# Nanobody mutations against a Staphylococcus simiae HMA domain-containing protein

The target is an HMA domain-containing protein from Staphylococcus simiae.

Target sequence: MTIAELKLEPLTCPSCIKKINSSLRKIEGVENGSIDIRFNSSKVFTTFDPQKVNITTIVNNIEKLGYPVERYRLKTKM

Starting nanobody, numbered sequentially along the chain: QVQLQESGGGLVQAGGSLRLSCVASGRTSRITYSVWFRQAPGKERKFVAAIYSGSTTYAESVKGRFTISRDNAKNTVHLQMNSLKPEDTAVYYCHSQLEGEEQVYWGKGTQVTVSS

The two are predicted to dock like this:
Amino acid sequence: MTIAELKLEPLTCPSCIKKINSSLRKIEGVENGSIDIRFNSSKVFTTFDPQKVNITTIVNNIEKLGYPVERYRLKTKM
Amino acid sequence: QVQLQESGGGLVQAGGSLRLSCVASGRTSRITYSVWFRQAPGKERKFVAAIYSGSTTYAESVKGRFTISRDNAKNTVHLQMNSLKPEDTAVYYCHSQLEGEEQVYWGKGTQVTVSS
Repeated sequence: MTIAELKLEPLTCPSCIKKINSSLRKIEGVENGSIDIRFNSSKVFTTFDPQKVNITTIVNNIEKLGYPVERYRLKTKM
Repeated sequence: QVQLQESGGGLVQAGGSLRLSCVASGRTSRITYSVWFRQAPGKERKFVAAIYSGSTTYAESVKGRFTISRDNAKNTVHLQMNSLKPEDTAVYYCHSQLEGEEQVYWGKGTQVTVSS
């Protein structure tokens, strides 16, 4: 499993949290319980199975909602 | 420094075509994914199209008219825009990642104006 930390352009409304969460929960290979959206820092944390989905799919699903990703970092989970 | 350079914008009549290009300068690293956004005056920036790992995604408003493609030999991403409408008028921005980098870069934008 891989942990993604994505830094987005500043989020301006609380409804983006629900939209991002809903979009990511539909992706096969994303751990739904791992989705953590931090509004104040405009960061998204999620854990995913790199054999089922890649980071670019996750990024694209966020960006197509209108929320550009500035950068991301990946860490391998135990 | 990495610079994304958009080109190919301009003025065109409705029904016409334009081909936008996005190239990374200052680096030899391959573009791993690329997204086009557009922003009309006084409106929010909106998703247009994306390409990654050979897969493509389009906004509903451009499906069937726009085609995103990648030329790996020239390290360039293209947006072919056909059957243009006045509502396609906007500044078009390339938003791309380079292999081995954690940053996602913006270009400065290229103006597309579609007159009726």

Nothing here has been tested at the bench; all structures and effects on binding are computed predictions.

## Round 1: E102T

The binder's E102, in CDR3, lies against the target's Y72 and R73. It forms a backbone-to-backbone hydrogen bond with Y72 and a salt bridge with R73. In the E102T variant, the predicted interaction with the target is strengthened, and this design becomes the template for the next mutation.

T102 gives up the salt bridge but keeps the backbone pairing and the contact with Y72, and it adds a second hydrogen bond to that residue's backbone. Elsewhere, the binder's Y33 gains contact with the target's N60 and E63, including a hydrogen bond to E63. Threonine favors strand conformations and holds its hydroxyl close to the main chain, which may suit this target strand better than a long, flexible glutamate.

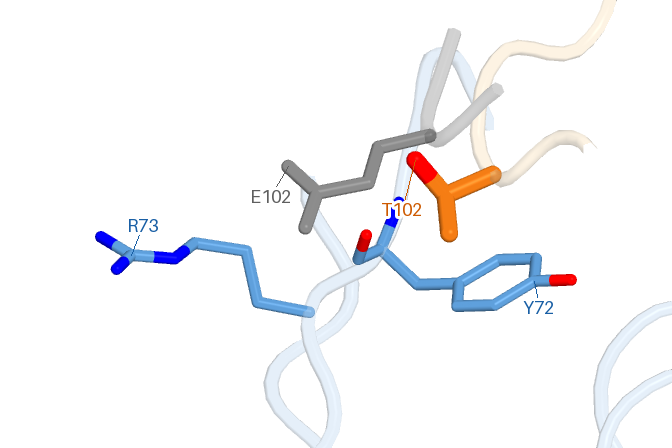
E102T beside the target's Y72 and R73, with the old side chain in gray, the new one in orange and target residues in blue. Throughout, dashed lines are the polar contacts of just the one model drawn; some don't hold up in repeat predictions, and the text doesn't count them.

## Round 2: Y33R

Y33, in the binder's CDR1, rests on the target helix at T56, V59, N60 and E63, with a hydrogen bond to E63. Y33R is predicted to favor binding to the target, and it is carried forward.

R33 still touches T56 and V59, and it now makes a hydrogen bond to N60 and a salt bridge with E63. The binder's H95 also gains contact with the target's P68, while the binder's Y52 loses touch with the target's T57. Arginine probably works because its aliphatic stem can stand in for the ring while its positive tip complements the glutamate.

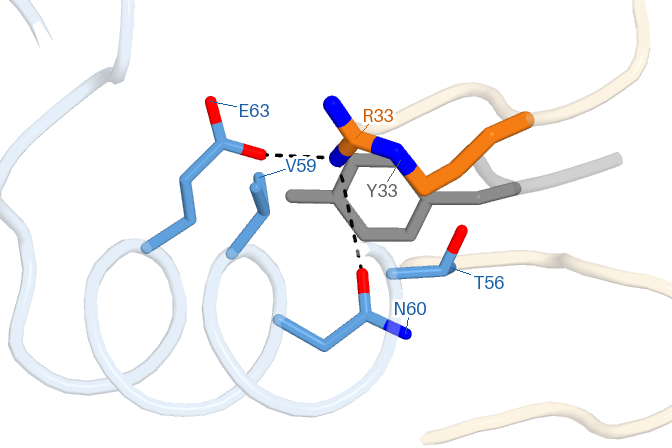
Y33R with the target's T56, V59, N60 and E63.

## Round 3: H95W

The binder's H95, at the base of CDR3, touches the target's P68 and makes hydrogen bonds to E63 and the backbone of V69. The H95W variant probably binds far less strongly, so the template keeps H95.

No reliable binding mode emerges, leaving no new contacts to interpret. Histidine has two nitrogens on a compact ring and can link two polar partners. Tryptophan has only one ring nitrogen and is much larger, so it likely both breaks that link and crowds the site.

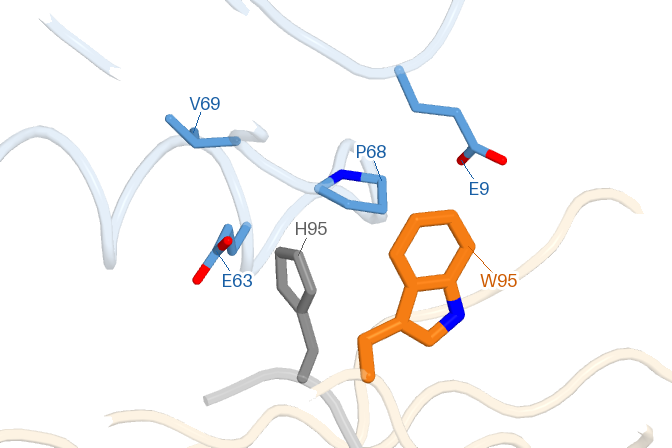
H95W with the target's E9, E63, P68 and V69.

## Round 4: V104F

V104, in the binder's CDR3, sits against the target's V69 and E70 and pairs with E70 through a backbone hydrogen bond. In the V104F variant, the modelled interaction is strengthened, and F104 joins the template.

The phenylalanine retains those contacts and also reaches the target's V59 and Y72. The binder's R33 gains close contact with the target's N60, although the binder's Q103 loses a hydrogen bond to the E70 backbone. The ring appears to fill a hydrophobic space between the target's helix and strand that valine is too short to occupy.

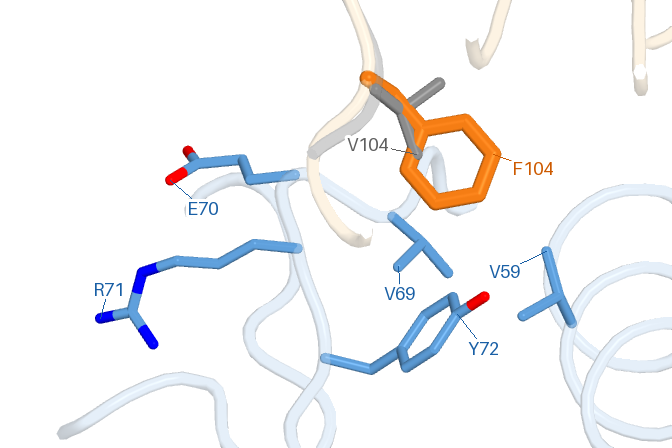
V104F with the target's V59, V69, E70, R71 and Y72.

## Round 5: T102I

The binder's T102 lies against the target's Y72 and makes two hydrogen bonds to its backbone. T102I is predicted to strongly disfavor binding, and the template is unchanged.

I102 still touches Y72, but both hydrogen bonds are gone. Isoleucine is β-branched like threonine, so branching alone does not seem to be enough. Replacing the hydroxyl with a larger nonpolar group probably unsettles the backbone pairing as well.

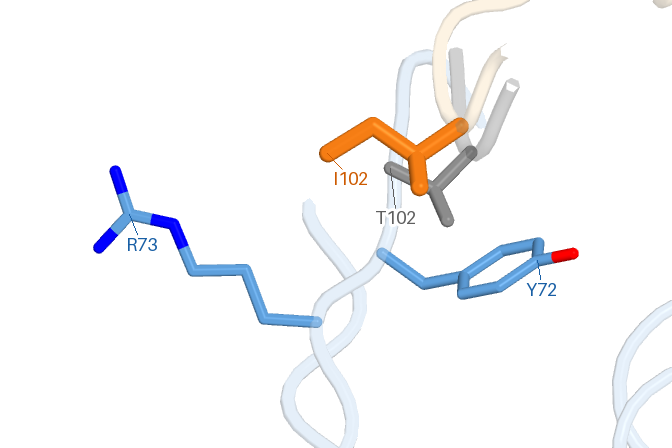
T102I with the target's Y72 and R73.

## Round 6: V35R

The binder's V35, in CDR1, only grazes the target's E63. The V35R variant is expected to bind much less strongly and is not retained.

The prediction does not settle on a dependable arrangement of the two proteins. Although an arginine near E63 offers charge complementarity, the binder's R33 and H95 already engage that glutamate. There may simply be no room for another long, charged side chain.

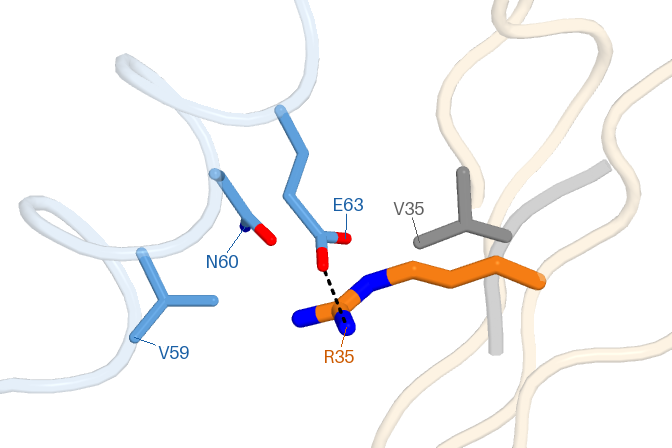
V35R with the target's V59, N60 and E63.

## Round 7: R33S

The binder's R33 lies along the target's V59 and N60 and forms a salt bridge with E63. In the R33S variant, the computed interaction is greatly weakened, so R33 stays.

S33 makes no consistent contact with the target. Tyrosine and arginine both reach the helix from this position, whereas serine is presumably too short to cover its surface or engage E63.

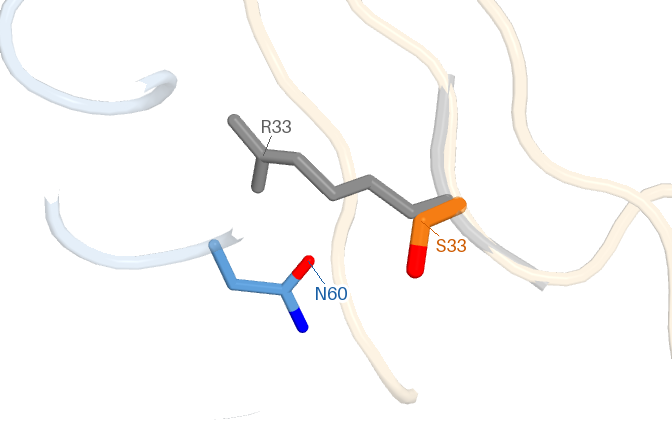
R33S with the target's N60, shown with the old binder laid onto the new pose.

## Round 8: A50K

A50, in the binder's CDR2, makes only marginal contact with the target's N60. A50K is predicted to disfavor binding by a wide margin, and the template keeps alanine.

K50 makes fuller contact with N60, so the direct contact does not explain the loss. One possibility is that a long side chain crowds the neighboring binder residues that hold the helix, while bringing a charge that gains no salt bridge.

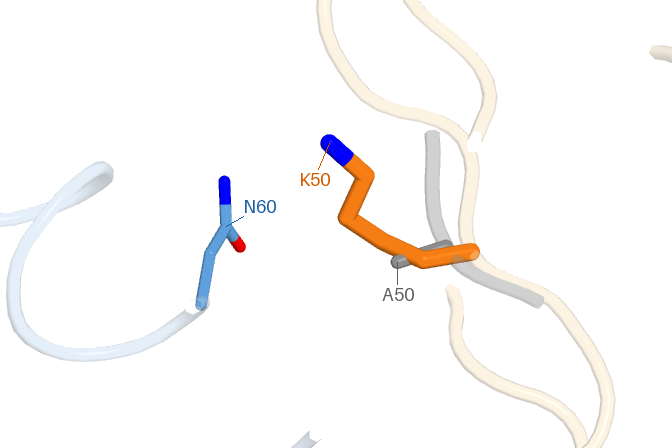
A50K with the target's N60.

## Round 9: Y52W

The binder's Y52, in CDR2, rests on the target's T56. The Y52W variant probably binds about as strongly as the template, which retains Y52.

W52 keeps the T56 contact and extends to N60. The site accommodates a larger ring, but the added surface brings no clear return, suggesting that aromatic area is not what limits this part of the interface.

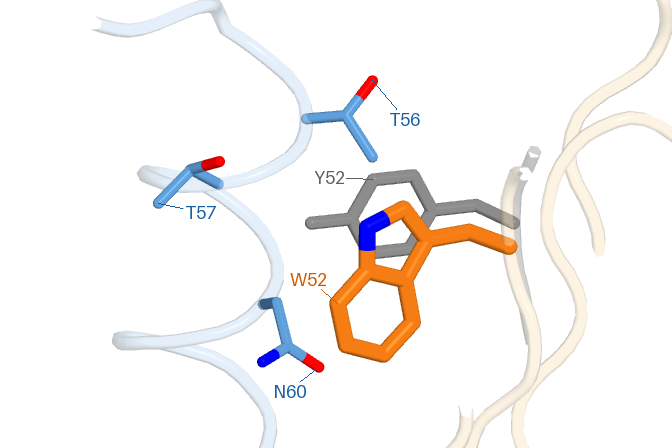
Y52W with the target's T56, T57 and N60.

## Round 10: Q103W

Q103, in the binder's CDR3, brushes the target's E70 and R71. In the Q103W variant, the predicted interaction is essentially preserved, and the mutation is not adopted.

W103 lies against R71, while the salt bridge between the binder's R45 and the target's E9 disappears. The two changes may offset each other, or neither may matter much. Side chains alternate direction along a strand, so position 103 probably points away from the surface covered by its neighbors.

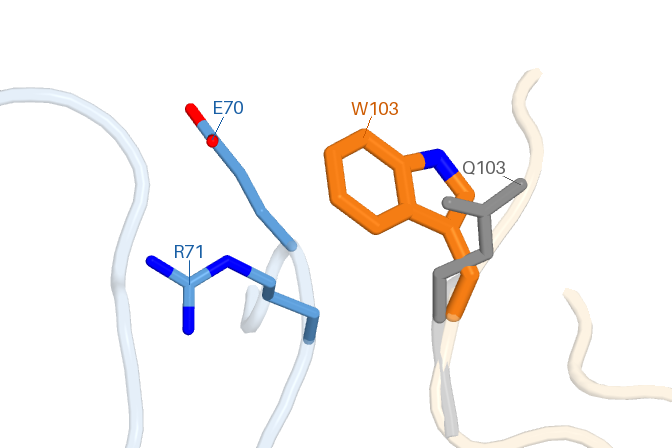
Q103W with the target's E70 and R71.

## Round 11: Q103E

The same binder glutamine, lightly touching the target's E70 and R71, is changed to glutamate. Q103E has a roughly neutral influence on modelled binding, so Q103 remains.

E103 contacts R71 but forms no salt bridge with it. With amide, aromatic and acidic side chains all faring similarly, this position appears to contribute little through its side chain.

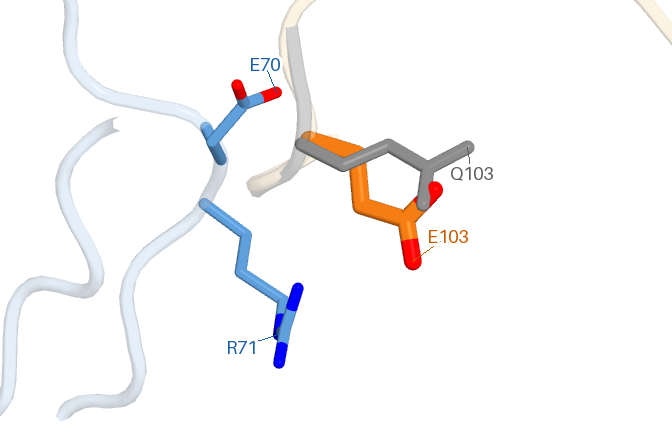
Q103E with the target's E70 and R71.

## Round 12: Q97W

The binder's Q97, in CDR3, makes a hydrogen bond to the target's Y72. The Q97W variant is expected to bind far less strongly and is set aside.

W97 touches T56 and Y72 but loses the hydrogen bond. The effects also spread through the binder: R33 loses contact with the target's V59, T102 loses one hydrogen bond to the Y72 backbone, and W106 loses its hydrogen bond to the target's E9. This pattern suggests that the bulky ring shifts the binder out of its close fit.

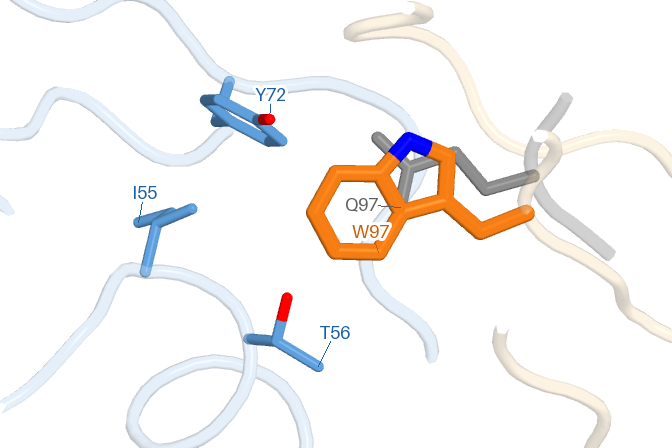
Q97W with the target's I55, T56 and Y72.

## Round 13: Y52D

The binder's Y52, whose target contact is T56, is now changed to aspartate. In the Y52D variant, the predicted interaction is strengthened, and this becomes the new template.

D52 also touches T56 and gains no new partner, so the contacts do not account for the improvement. Taken with Y52W, the result suggests that a ring is unnecessary here. A short, polar side chain may sit more comfortably beside the helix.

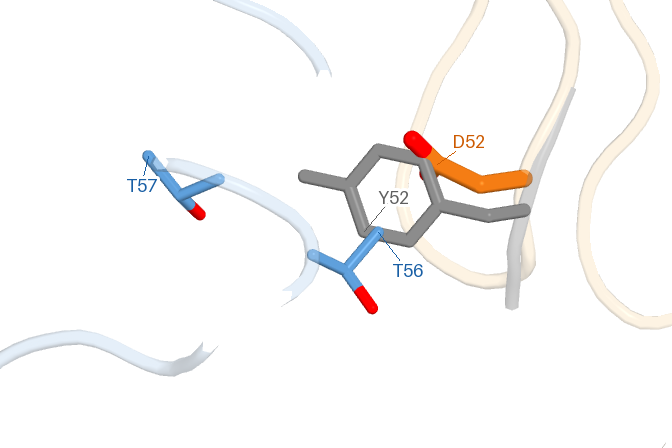
Y52D with the target's T56 and T57.

## Round 14: T102I

T102I is tried again, this time on the template carrying D52. The binder's T102 still rests on the target's Y72 with two hydrogen bonds to its backbone. The mutation is predicted to disfavor binding, though less severely than in round 5, and T102 is kept.

I102 again loses both hydrogen bonds and now only skims the target from E70 to R73. The binder's Q97 gains close contact with Y72, which evidently does not make up the difference. Seeing the same loss on two templates supports a role for the threonine hydroxyl.

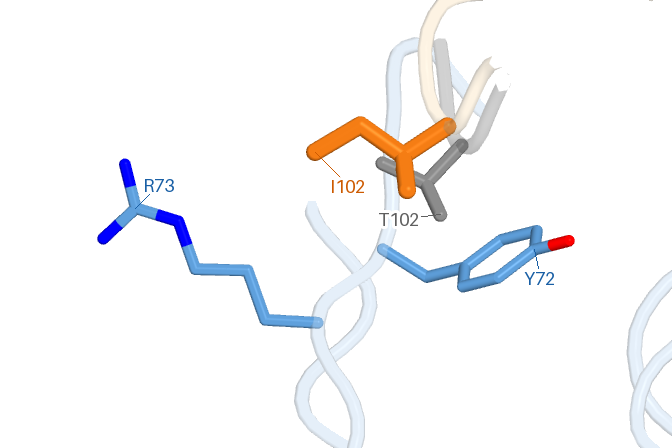
T102I on the D52 template, with the target's Y72 and R73.

## Round 15: T57V

The binder's T57, in CDR2, makes a hydrogen bond to the target's N60 and lies against K64. The T57V variant probably binds much less strongly, and the template is left as it is.

V57 has no hydrogen bond to N60 and keeps only a faint contact with K64. The binder's D52 picks up a hydrogen bond to N60, without rescuing the design. Valine is nearly the same shape as threonine, so the missing hydroxyl is the likeliest cause.

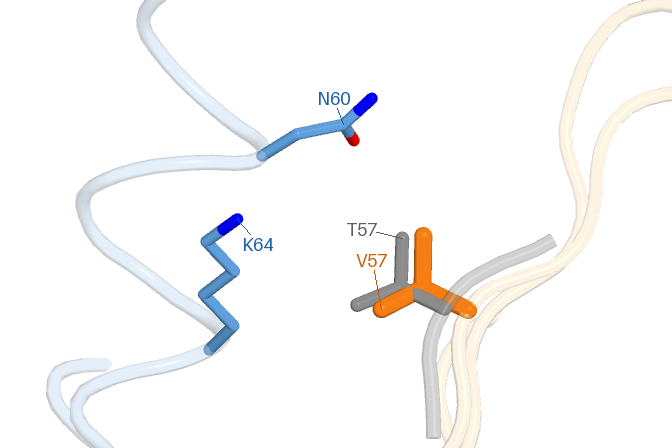
The binder's T57V with the target's N60 and K64.

## Round 16: V35A

The binder's V35, with its slight contact to the target's E63, is shortened to alanine. In the V35A variant, the computed interaction is largely preserved, and the template keeps valine.

A35 also just grazes E63. The salt bridge from the binder's R45 to the target's E9 is lost, as in round 10, again with little overall effect. Alongside V35R, this suggests that position 35 mainly needs to stay small and out of the way.

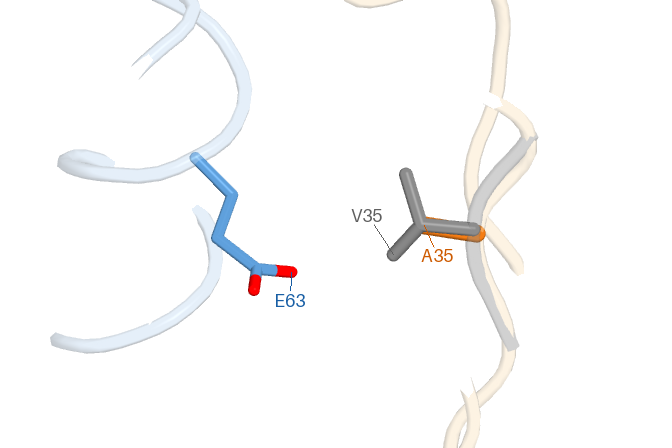
V35A with the target's E63.

## Round 17: A50H

The binder's A50, which only just reaches the target's N60, is changed to histidine. A50H is predicted to disfavor binding and is not carried forward.

H50 lies against N60 and makes a hydrogen bond to it, and the binder's D52 gains a hydrogen bond to N60 too. In exchange, the binder's T57 loses its own bond to N60, R33 loses close contact with N60, and F47 loses contact with the target's E63. As may be the case with lysine, a larger residue here seems to displace more useful interactions than it adds.

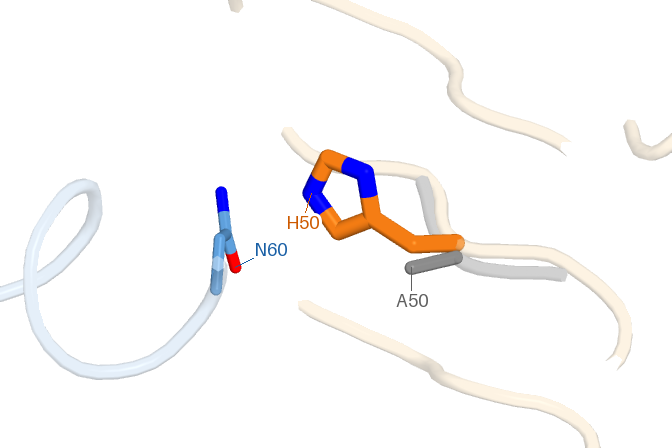
A50H with the target's N60.

## The resulting design

The best design is the template from round 13, carrying Y33R, Y52D, E102T and V104F. It is predicted to bind far better than the starting nanobody, and its interface is modelled with confidence.

Final sequence: QVQLQESGGGLVQAGGSLRLSCVASGRTSRITRSVWFRQAPGKERKFVAAIDSGSTTYAESVKGRFTISRDNAKNTVHLQMNSLKPEDTAVYYCHSQLEGETQFYWGKGTQVTVSS

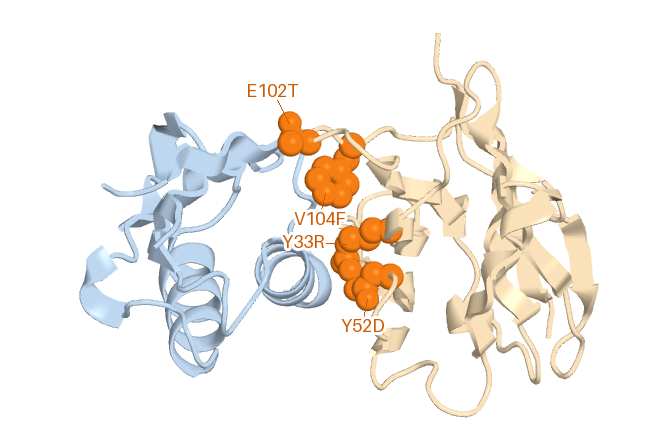
The whole final complex, with the target in pale blue, the binder in pale orange and the side chains that differ from the start as orange spheres.

## What this target wants from a binder

Along the target's helix, the predictions favor well-placed polar groups. These are a long, positive side chain at binder position 33 to reach E63, a threonine hydroxyl at 57 for N60, and a compact histidine at 95 linking E63 to the V69 backbone. Aspartate is preferred to an aromatic ring at 52, for reasons that remain unclear.

Along the target's strand, they favor backbone pairing from binder positions 102 and 104 to Y72 and E70. Threonine at 102 and glutamine at 97 add hydrogen bonds to Y72, while phenylalanine at 104 covers V59, V69 and Y72. The binder's framework residues F37, F47 and W106 complete the modelled interface around the target's E63, K64, G66, P68 and E9, although none was varied. Binder position 103 is tolerant, and the salt bridge from the binder's R45 to E9 appears dispensable.

The predictions argue against enlarging the small binder residues at 35 and 50, placing tryptophan at 95 or 97, shortening 33 to serine, or making 57 or 102 nonpolar. Added bulk is favored where it fills hydrophobic space, as at 104, and disfavored where it disrupts existing hydrogen bonds.